# Side-chain requirements at the interface between a nanobody and a putative bacterial esterase

The target was a putative esterase from bacteria, with the sequence: MGHIGIEFIEKGSDFLRATLPVDQRTVQPMGILHGGASVVLAETLGSVASHLAIDDTHYAVGLEINANHIKSAREGLVTGMVTTVHLGKRTHVWDISIRNGKNQLICVSRLTMAILVVS

The starting nanobody, numbered sequentially along its chain, was: DVQLVESGGGLVQPGGSLRLSCAASGFISSVKSMGWFRQAPGKEREFIGAILSIGDTTYYEVSEKGRFTISRDNSKNTLYLQMNSLRPEDTAVYYCAASRRVNLGNDYPYWGQGTLVTVSS

Backbone model:
Amino acid sequence: MGHIGIEFIEKGSDFLRATLPVDQRTVQPMGILHGGASVVLAETLGSVASHLAIDDTHYAVGLEINANHIKSAREGLVTGMVTTVHLGKRTHVWDISIRNGKNQLICVSRLTMAILVVS
Amino acid sequence: DVQLVESGGGLVQPGGSLRLSCAASGFISSVKSMGWFRQAPGKEREFIGAILSIGDTTYYEVSEKGRFTISRDNSKNTLYLQMNSLRPEDTAVYYCAASRRVNLGNDYPYWGQGTLVTVSS
């Protein structure tokens, strides 16, 4: 959700980067970034990436996402980066890494988007 | 079609703030991105930033440095640009734009008429 503070900060030919704040909106009761918030960031990155890669005769919907939570984050921003694994006609597969301010890996995710024809 | 009407421009002193509004109407259900641009006299039109329907996520052009904030009220189909710490260099006509594609600053197909912001003492 945009109201948890996701902001795109960099776009390139084969990647996107976005930040998510670690604050009261995104932490679990123990004060650590909620794993679900990381998944929202990952899905947002891949969904935007797919929509940038297709024209208006198609649209993309999430089909599957997985995530492994590695290190924790308690404050500041985490940065997600999405890169391409596969850009097929009917599916896109995206690789997302999320890192804290010390550049430590806090989450790795793979997202599959289904590419559908606008009817 | 998509119709866009900007409002909220005017004269403001340096250091002041303004909030611009852009009311969207027409066939807006498929709009995937909206953006703000500005054009100062004698200069090329400049992209400020955009908001995407996907997660209401934002993208800002680096030159804005945190002084401008884009937000959207989906219940009113209205895009906002909050401008703080205004400088004389911010004097420009400000334009709202919309696209049916995800668009982070490329040429947008739908445009408002613009609203003038003058920053002067």

All structures and effects on binding described here were predicted by computation, and none was measured.

## The CDR2 and CDR3 contacts

The first candidate carried D56F and R101H, and its bond with the target was predicted to be weaker than that of the starting design, which served as the running best. In CDR3, binder R101 had hydrogen-bonded to the backbone of target I54 and rested against target D55. The shorter histidine lost that bond and lay against target D56 instead. In CDR2, binder D56 had only grazed target G2, and phenylalanine found no lasting partner. Losing a long, positive side chain beside acidic residues was a plausible cost, although the replacements were not tested separately.

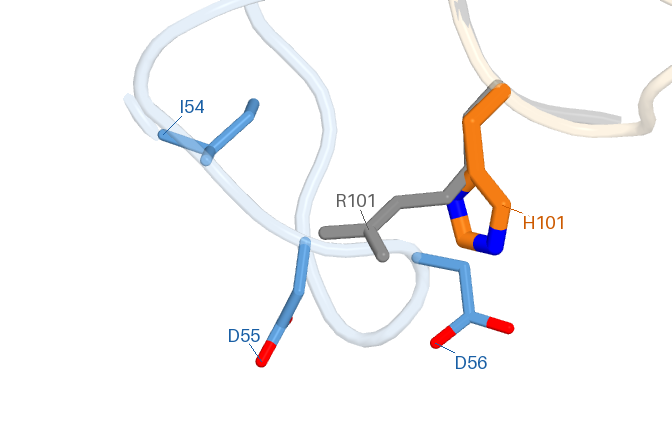
Binder R101H near target I54, D55 and D56, with the old side chain in gray, the new one in orange and target residues in blue. Here and below, any dashes link polar atoms that lie close in one sampled model; the discussion ignores those that don't recur across predictions.

Relative to the running best, a candidate with G55Y, Y59L and L104P was expected to bind worse. Binder Y55 lay against target T44, S47 and V48, but glycine's backbone hydrogen bond to target G2 was gone. Binder L59 kept target F8 and K11 and added target L52. Proline, which has no amide hydrogen, lost the backbone bond from binder L104 to target K11, along with the leucine's packing. The nanobody shifted, gaining CDR3 contacts with target L52 and D56 but losing others, including the backbone bond between binder T58 and target F8. The new contacts apparently did not compensate.

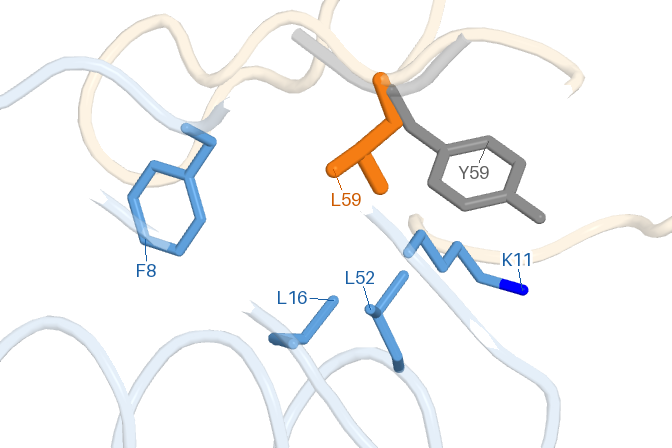
Binder Y59L with target F8, K11, L16 and L52, the old binder superimposed on the new pose.

The complex formed with the binder bearing T57N, Y59L and R101N was predicted to be far looser than with the running best. No reliable arrangement of the two proteins emerged, so only the former contacts could be interpreted. Binder T57 had sat against target I6 and F8, a nonpolar surface probably ill suited to asparagine. The other replacements removed an aromatic ring from beside target F8 and shortened the side chain that had reached target I54.

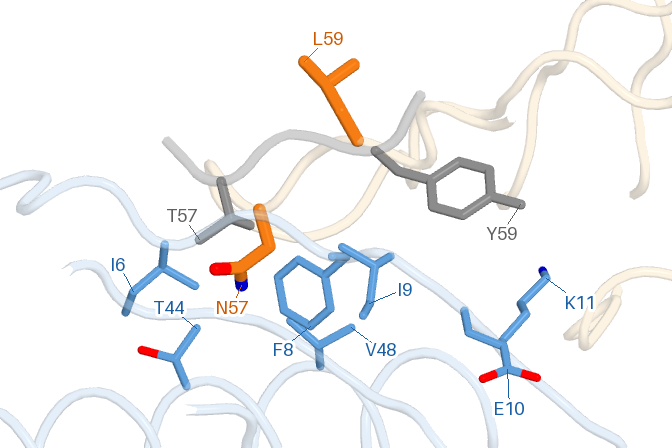
Binder Y59L and T57N near target I6, F8, K11, T44 and V48.

For I54D, T58E and Y59F together, computed binding was far lower, and the nanobody could not be placed with confidence. Binder I54 had covered target V48 and H51, where aspartate would be costly to shield from water. Binder T58 had bonded through its backbone to target F8, so glutamate may have brought a like charge close to target E7. The effect of removing the hydroxyl from binder Y59 could not be separated from these changes.

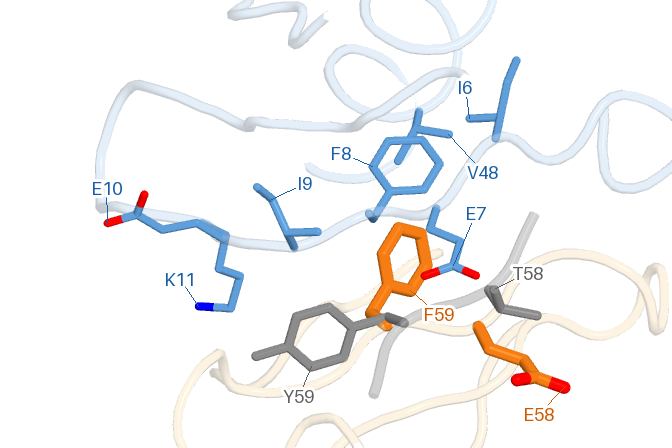
Binder Y59F and T58E beside target residues I6 to K11 and V48.

In the variant with T57I and D107R, the modelled association was weaker than in the running best. Isoleucine met target I6 and F8 just as threonine had, and binder position 107 stayed out of regular contact with either charge. Nearby, however, binder I54 lost its contact with target V48. The larger residue at position 57 may have nudged CDR2 away from the target helix, though an indirect effect of the charge reversal remained possible.

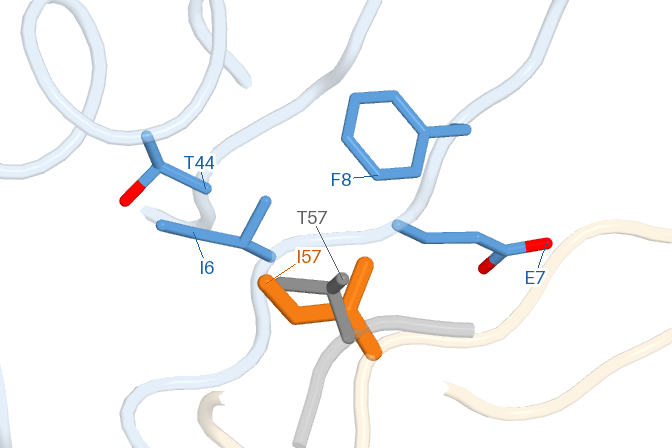
Binder T57I with target I6, E7, F8 and T44.

Compared with the running best, the candidate combining D56T, T57E and Y59F was predicted to bind far worse. Its docking was too uncertain to yield contacts. Binder D56 had contributed only a glancing touch on target G2, and phenylalanine preserved the ring at position 59. The most evident chemical mismatch was therefore the long, charged glutamate at a site that had faced hydrophobic target I6 and F8.

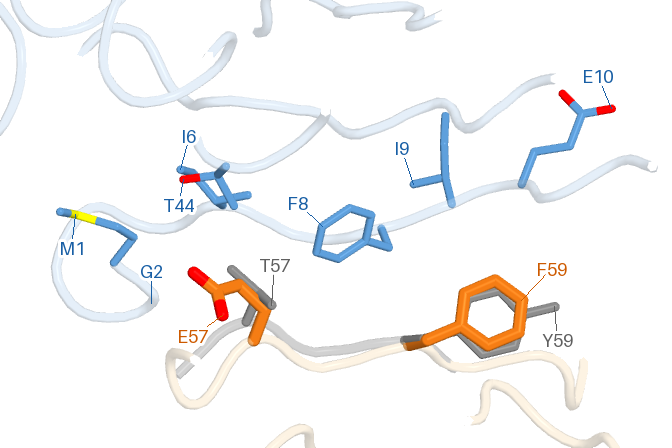
Binder Y59F and T57E near target I6, F8, E10 and T44.

## CDR3 and the adjoining CDR2 surface

With R101S and L104I, the complex was expected to be much looser than that of the running best, and no dependable binding geometry was found. Serine was probably too short to reproduce the bond from binder R101 to the backbone of target I54. Binder L104 had fitted against target K11 and L52. Isoleucine is similarly hydrophobic, but it branches closer to the backbone and may have altered that fit.

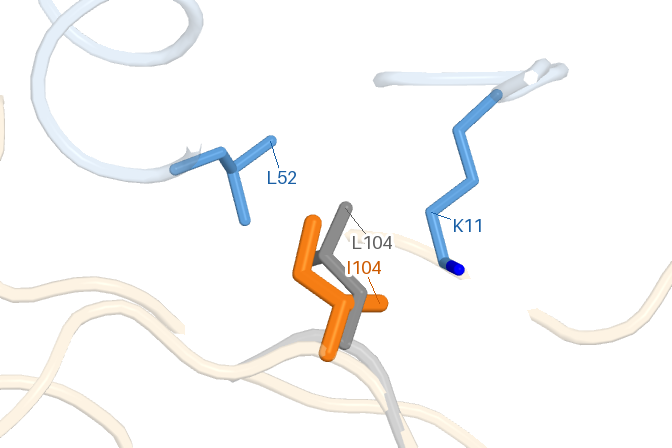
Binder L104I beside target K11 and L52.

Predicted binding fell sharply for Y59R, R101H and V102L, leaving the position of the nanobody unresolved. Binder Y59 had lain against target F8 and K11, so arginine would have exchanged aromatic packing for a positive charge near a lysine. Histidine again shortened binder position 101, while leucine enlarged the residue that had rested on target H51 and L52. Any of these could have contributed.

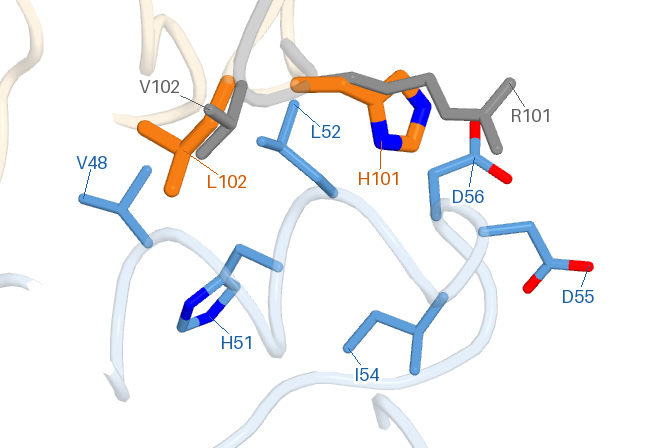
Binder R101H and V102L with target V48, H51, L52, I54, D55 and D56, the variant superimposed on the earlier design's pose.

In the candidate carrying G55F, R101L and G105Y, the computed interaction was far weaker than in the running best. No trustworthy structure was available to explain it. Binder G55 had made a backbone bond with target G2, and binder G105 had brushed target K11. Aromatic residues at these sites would add bulk and restrict the backbone conformations open to glycine. Leucine at binder position 101 could offer neither arginine's charge nor its side-chain hydrogen bonding.

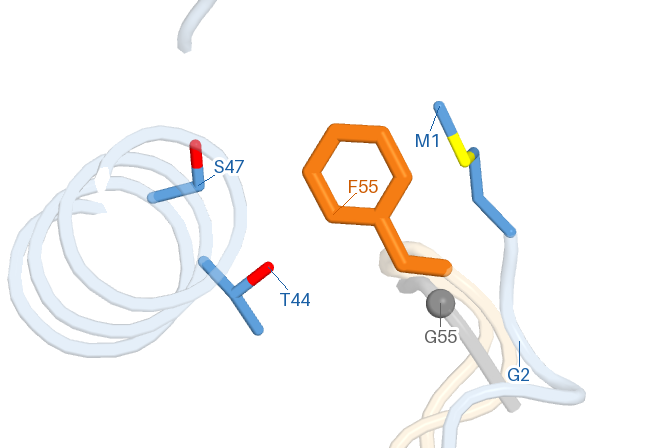
Binder G55F near target M1, G2, T44 and S47.

Relative to the running best, the pair Y59T and G105I was predicted to bind much worse, again without a well-defined complex. Threonine probably could not span target F8 and K11 as the tyrosine ring had. Isoleucine may also have stiffened CDR3 directly beside binder L104, whose backbone had bonded to target K11.

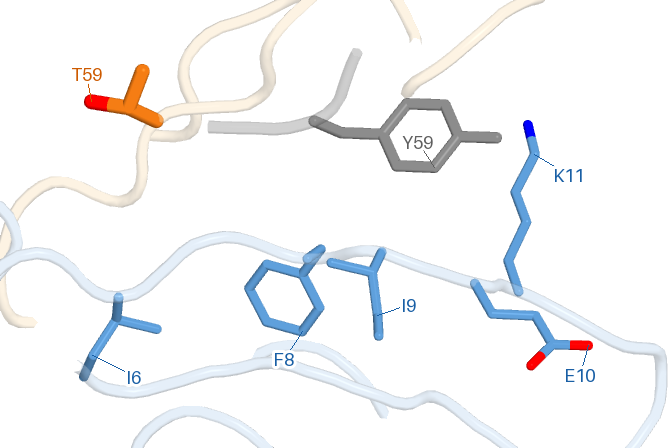
Binder Y59T with target I6, F8, I9, E10 and K11, the variant overlaid on the earlier design's pose.

## Around target I6 and F8

The complex with the binder bearing T57Y, T58Y and L104Q was modelled as far looser than with the running best, and its geometry was uncertain. The tyrosines put large rings on the stretch of CDR2 that had run closely along target I6 and F8, possibly obstructing the backbone pairing there. Glutamine placed a polar amide where binder L104 had made a hydrophobic contact with target L52.

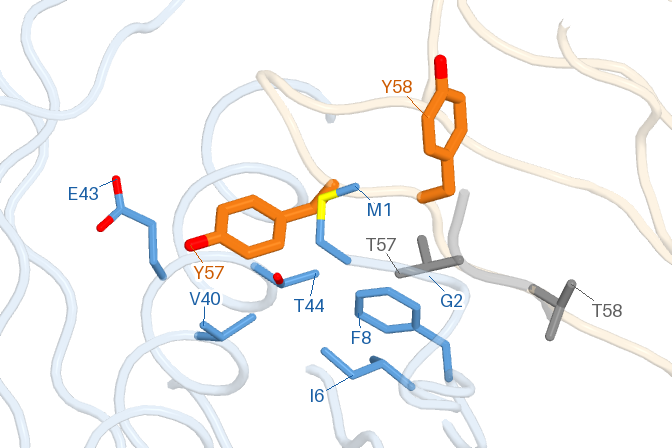
Binder T57Y and T58Y near target I6, F8, V40, E43 and T44, the variant superimposed on the earlier design's pose.

For I28T, K32A and T57A, predicted binding was far higher, and this candidate became the running best with all three replacements carried forward. Binder A57 kept the contacts with target I6 and F8 despite its smaller size. Its neighbour T58 gained a backbone hydrogen bond to target I6 alongside the existing one to F8, extending the pairing with the target strand. Binder I54 also reached target T44, and binder R101 came against target D56.

A lone methyl group at position 57 plausibly let the two backbones approach more closely, which would agree with the poorer results of candidates carrying larger residues there. T57A could not be given sole credit, however. Neither new CDR1 residue held a contact, but K32A removed a positive side chain that had skimmed target H51, and either CDR1 replacement might have acted indirectly.

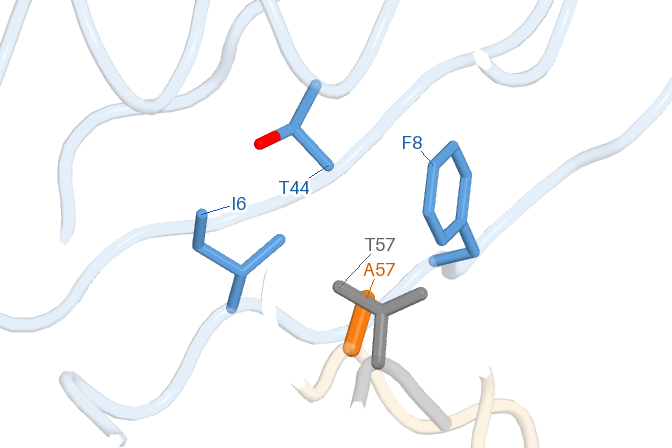
Binder T57A with target I6, F8 and T44.

In the D56L, A57L and R101F variant, the bond with the target was predicted to be far weaker than in the new running best, and no reliable placement was obtained. In the running best, binder D56 lay against target H3 and formed a backbone hydrogen bond with it. Leucines here and at position 57 may have crowded this closely fitted segment, even though leucine is chemically compatible with target I6 and F8. Phenylalanine also lacked the donor groups with which binder R101 had engaged target I54.

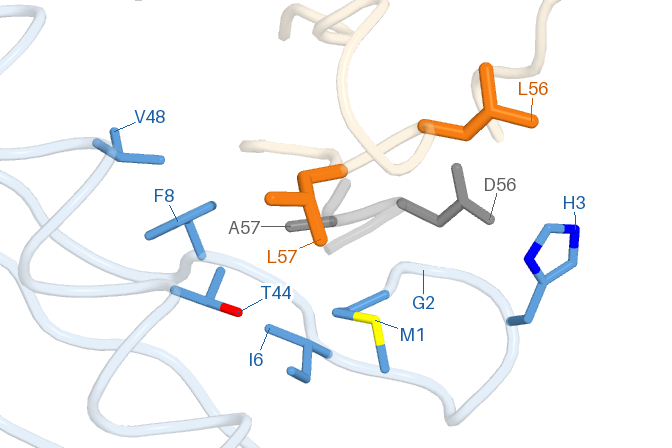
Binder A57L and D56L near target G2, H3, I6, F8 and T44.

Against the running best, the candidate with I54V, D56N and Y59A was expected to bind worse. Binder I54 had stretched across target T44, S47, V48 and H51, whereas valine reached only T44 and V48. Binder N56 still touched target H3 but lost the hydrogen bond. Alanine at position 59 scarcely reached target F8 and no longer met K11, and binder L104 lost its backbone bond to that lysine. Smaller side chains at positions 54 and 59 thus seemed to give up useful packing.

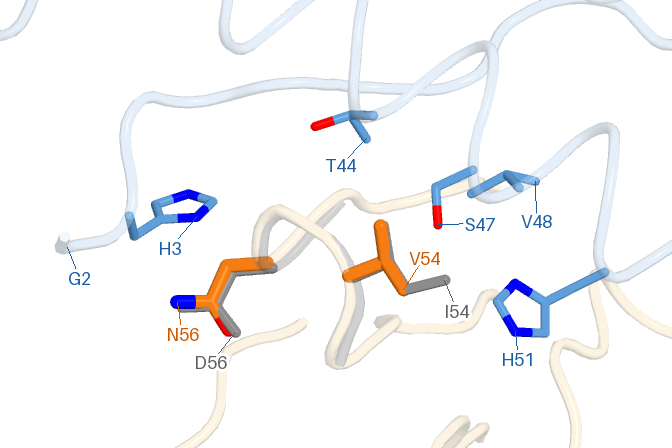
Binder I54V and D56N with target H3, T44, S47, V48 and H51.

The binder bearing A57M, T58H and Y59F was predicted to form a much looser complex than the running best. Its contacts could not be assigned with confidence. Methionine restored bulk where binder A57 had sat against target I6 and F8, and histidine replaced a threonine well suited to an extended strand. Either might have disturbed the backbone pairing, and the role of the tyrosine hydroxyl remained unresolved.

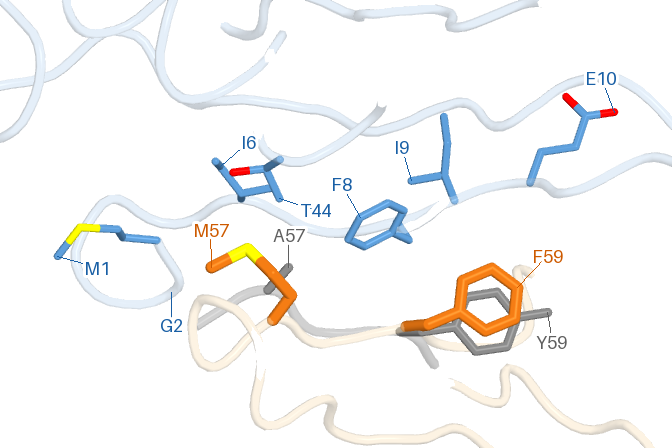
Binder A57M and Y59F near target I6, F8, I9, E10 and T44.

## The target helix and its margins

For D56G and V102I, computed binding was lower. Glycine lost the hydrogen bond from binder D56 to target H3 and retained only faint contact with target H3 and I6. Isoleucine at binder position 102 met target H51 and L52 as valine had. The visible loss therefore lay in CDR2, where glycine may also have made the loop more mobile, although a cost from the larger I102 was not excluded.

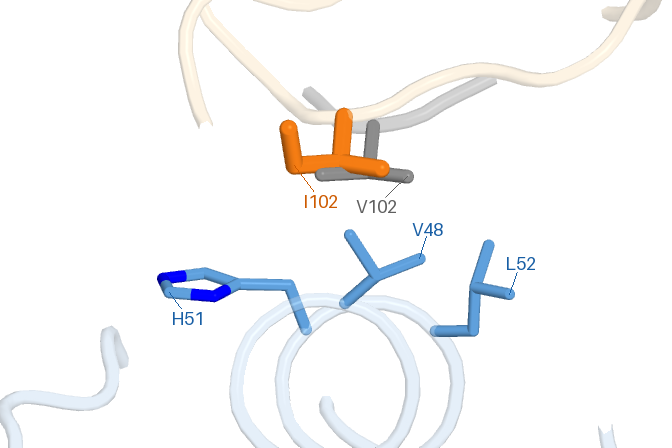
Binder V102I beside target V48, H51 and L52.

In the candidate with G55R, R101M and V102L, the modelled association was far weaker than in the running best. Binder G55 had lightly touched target I6 and T44, while arginine extended to target M1, V40 and T44. Binder M101 lay against target D55 and D56 without bonding to target I54, and binder L102 kept target H51 but traded target L52 for V48. Every new side chain found partners, so the problem may have been chemical: a positive charge had been removed from an acidic patch and another placed among uncharged residues.

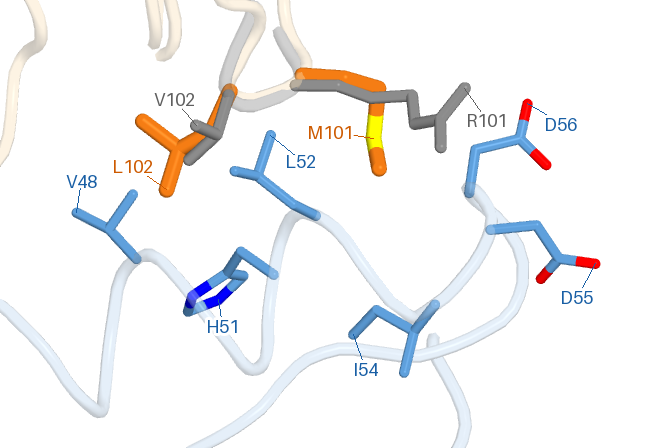
Binder R101M and V102L with target V48, H51, L52, I54, D55 and D56.

Relative to the running best, the candidate with S33A and N106T was predicted to bind better, and both replacements were carried forward into a new running best. Neither position, in CDR1 and CDR3 respectively, made sustained contact before or after. The difference appeared at binder L104, which gained target F8, L16 and V48 while giving up its backbone bond to target K11. Binder Y59 also lost contact with that lysine. The replacements may have allowed CDR3 to settle its leucine deeper into a hydrophobic site, but the contacts did not reveal how, or which replacement mattered.

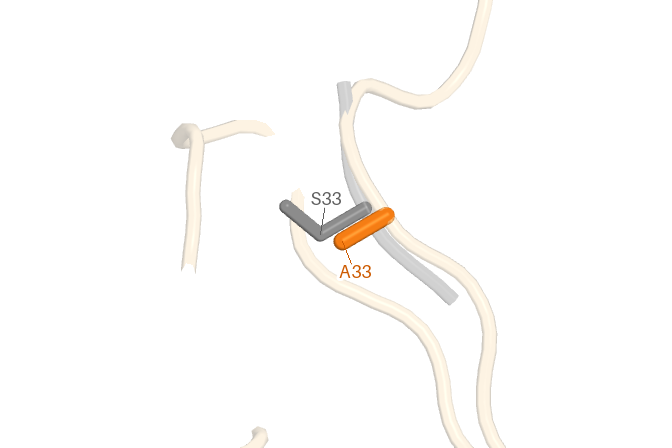
Binder S33A, with no target residue near enough to be shown.

With L52F, G55L and T58H, the complex was expected to be far looser than that of the running best. Binder L52 had bridged target F8 and V48, but phenylalanine retained only F8. Leucine at binder position 55 merely skimmed the surface around target I6 and T44, and H58 preserved the backbone bonds to target I6 and F8. Elsewhere, binder I54 lost target S47 and V48, and binder L104 lost target L16. Added bulk in CDR2 plausibly lifted the nanobody from the helix even while the strand pairing survived.

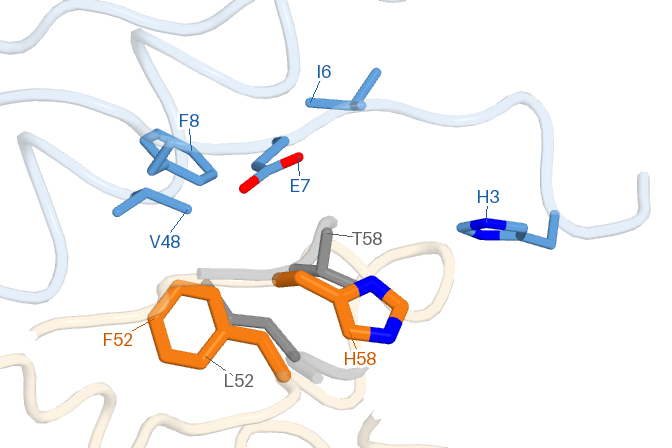
Binder T58H and L52F near target H3, I6, E7, F8 and V48.

## The interface as a whole

The best design overall carried I28T, K32A, S33A, T57A and N106T. It had a confidently modelled interface and was predicted to bind far better than the starting nanobody.

Its sequence was: DVQLVESGGGLVQPGGSLRLSCAASGFTSSVAAMGWFRQAPGKEREFIGAILSIGDATYYEVSEKGRFTISRDNSKNTLYLQMNSLRPEDTAVYYCAASRRVNLGTDYPYWGQGTLVTVSS

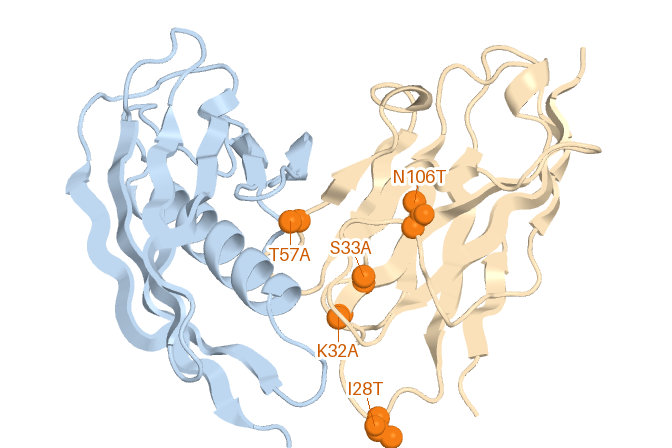
The whole final complex, with the target in pale blue, the binder in pale orange and side chains that differ from the start as orange spheres.

Along the target strand, the predictions favored a close backbone fit. Binder T58 hydrogen-bonded to target I6 and F8, flanked by a small alanine at position 57 and a tyrosine at 59 that covered F8. At the margins, binder D56 engaged target H3, while framework residues Y60 and K65 met target E7 through packing and a salt bridge, respectively.

Over the helix, they favored aliphatic side chains of particular shapes. Binder L52 bridged target F8 and V48, binder I54 spanned the helical face from T44 to H51, and binder V102 rested on target H51 and L52. Binder L104 sat between helix and strands, among target F8, K11, L16, V48 and L52. At the acidic loop beyond, the preferred residue was binder R101, long enough to bond to the backbone of target I54 and positive beside target D56.

Because every candidate combined replacements, these preferences remained inferences from recurring patterns. Taken together, the predictions argued against bulk at binder positions 52, 55 and 57, shorter side chains at 54, and replacing Y59, R101 or L104. They favored keeping the established contact residues, leaving position 55 as glycine, making 57 small, and allowing modest changes in the loops just outside the interface.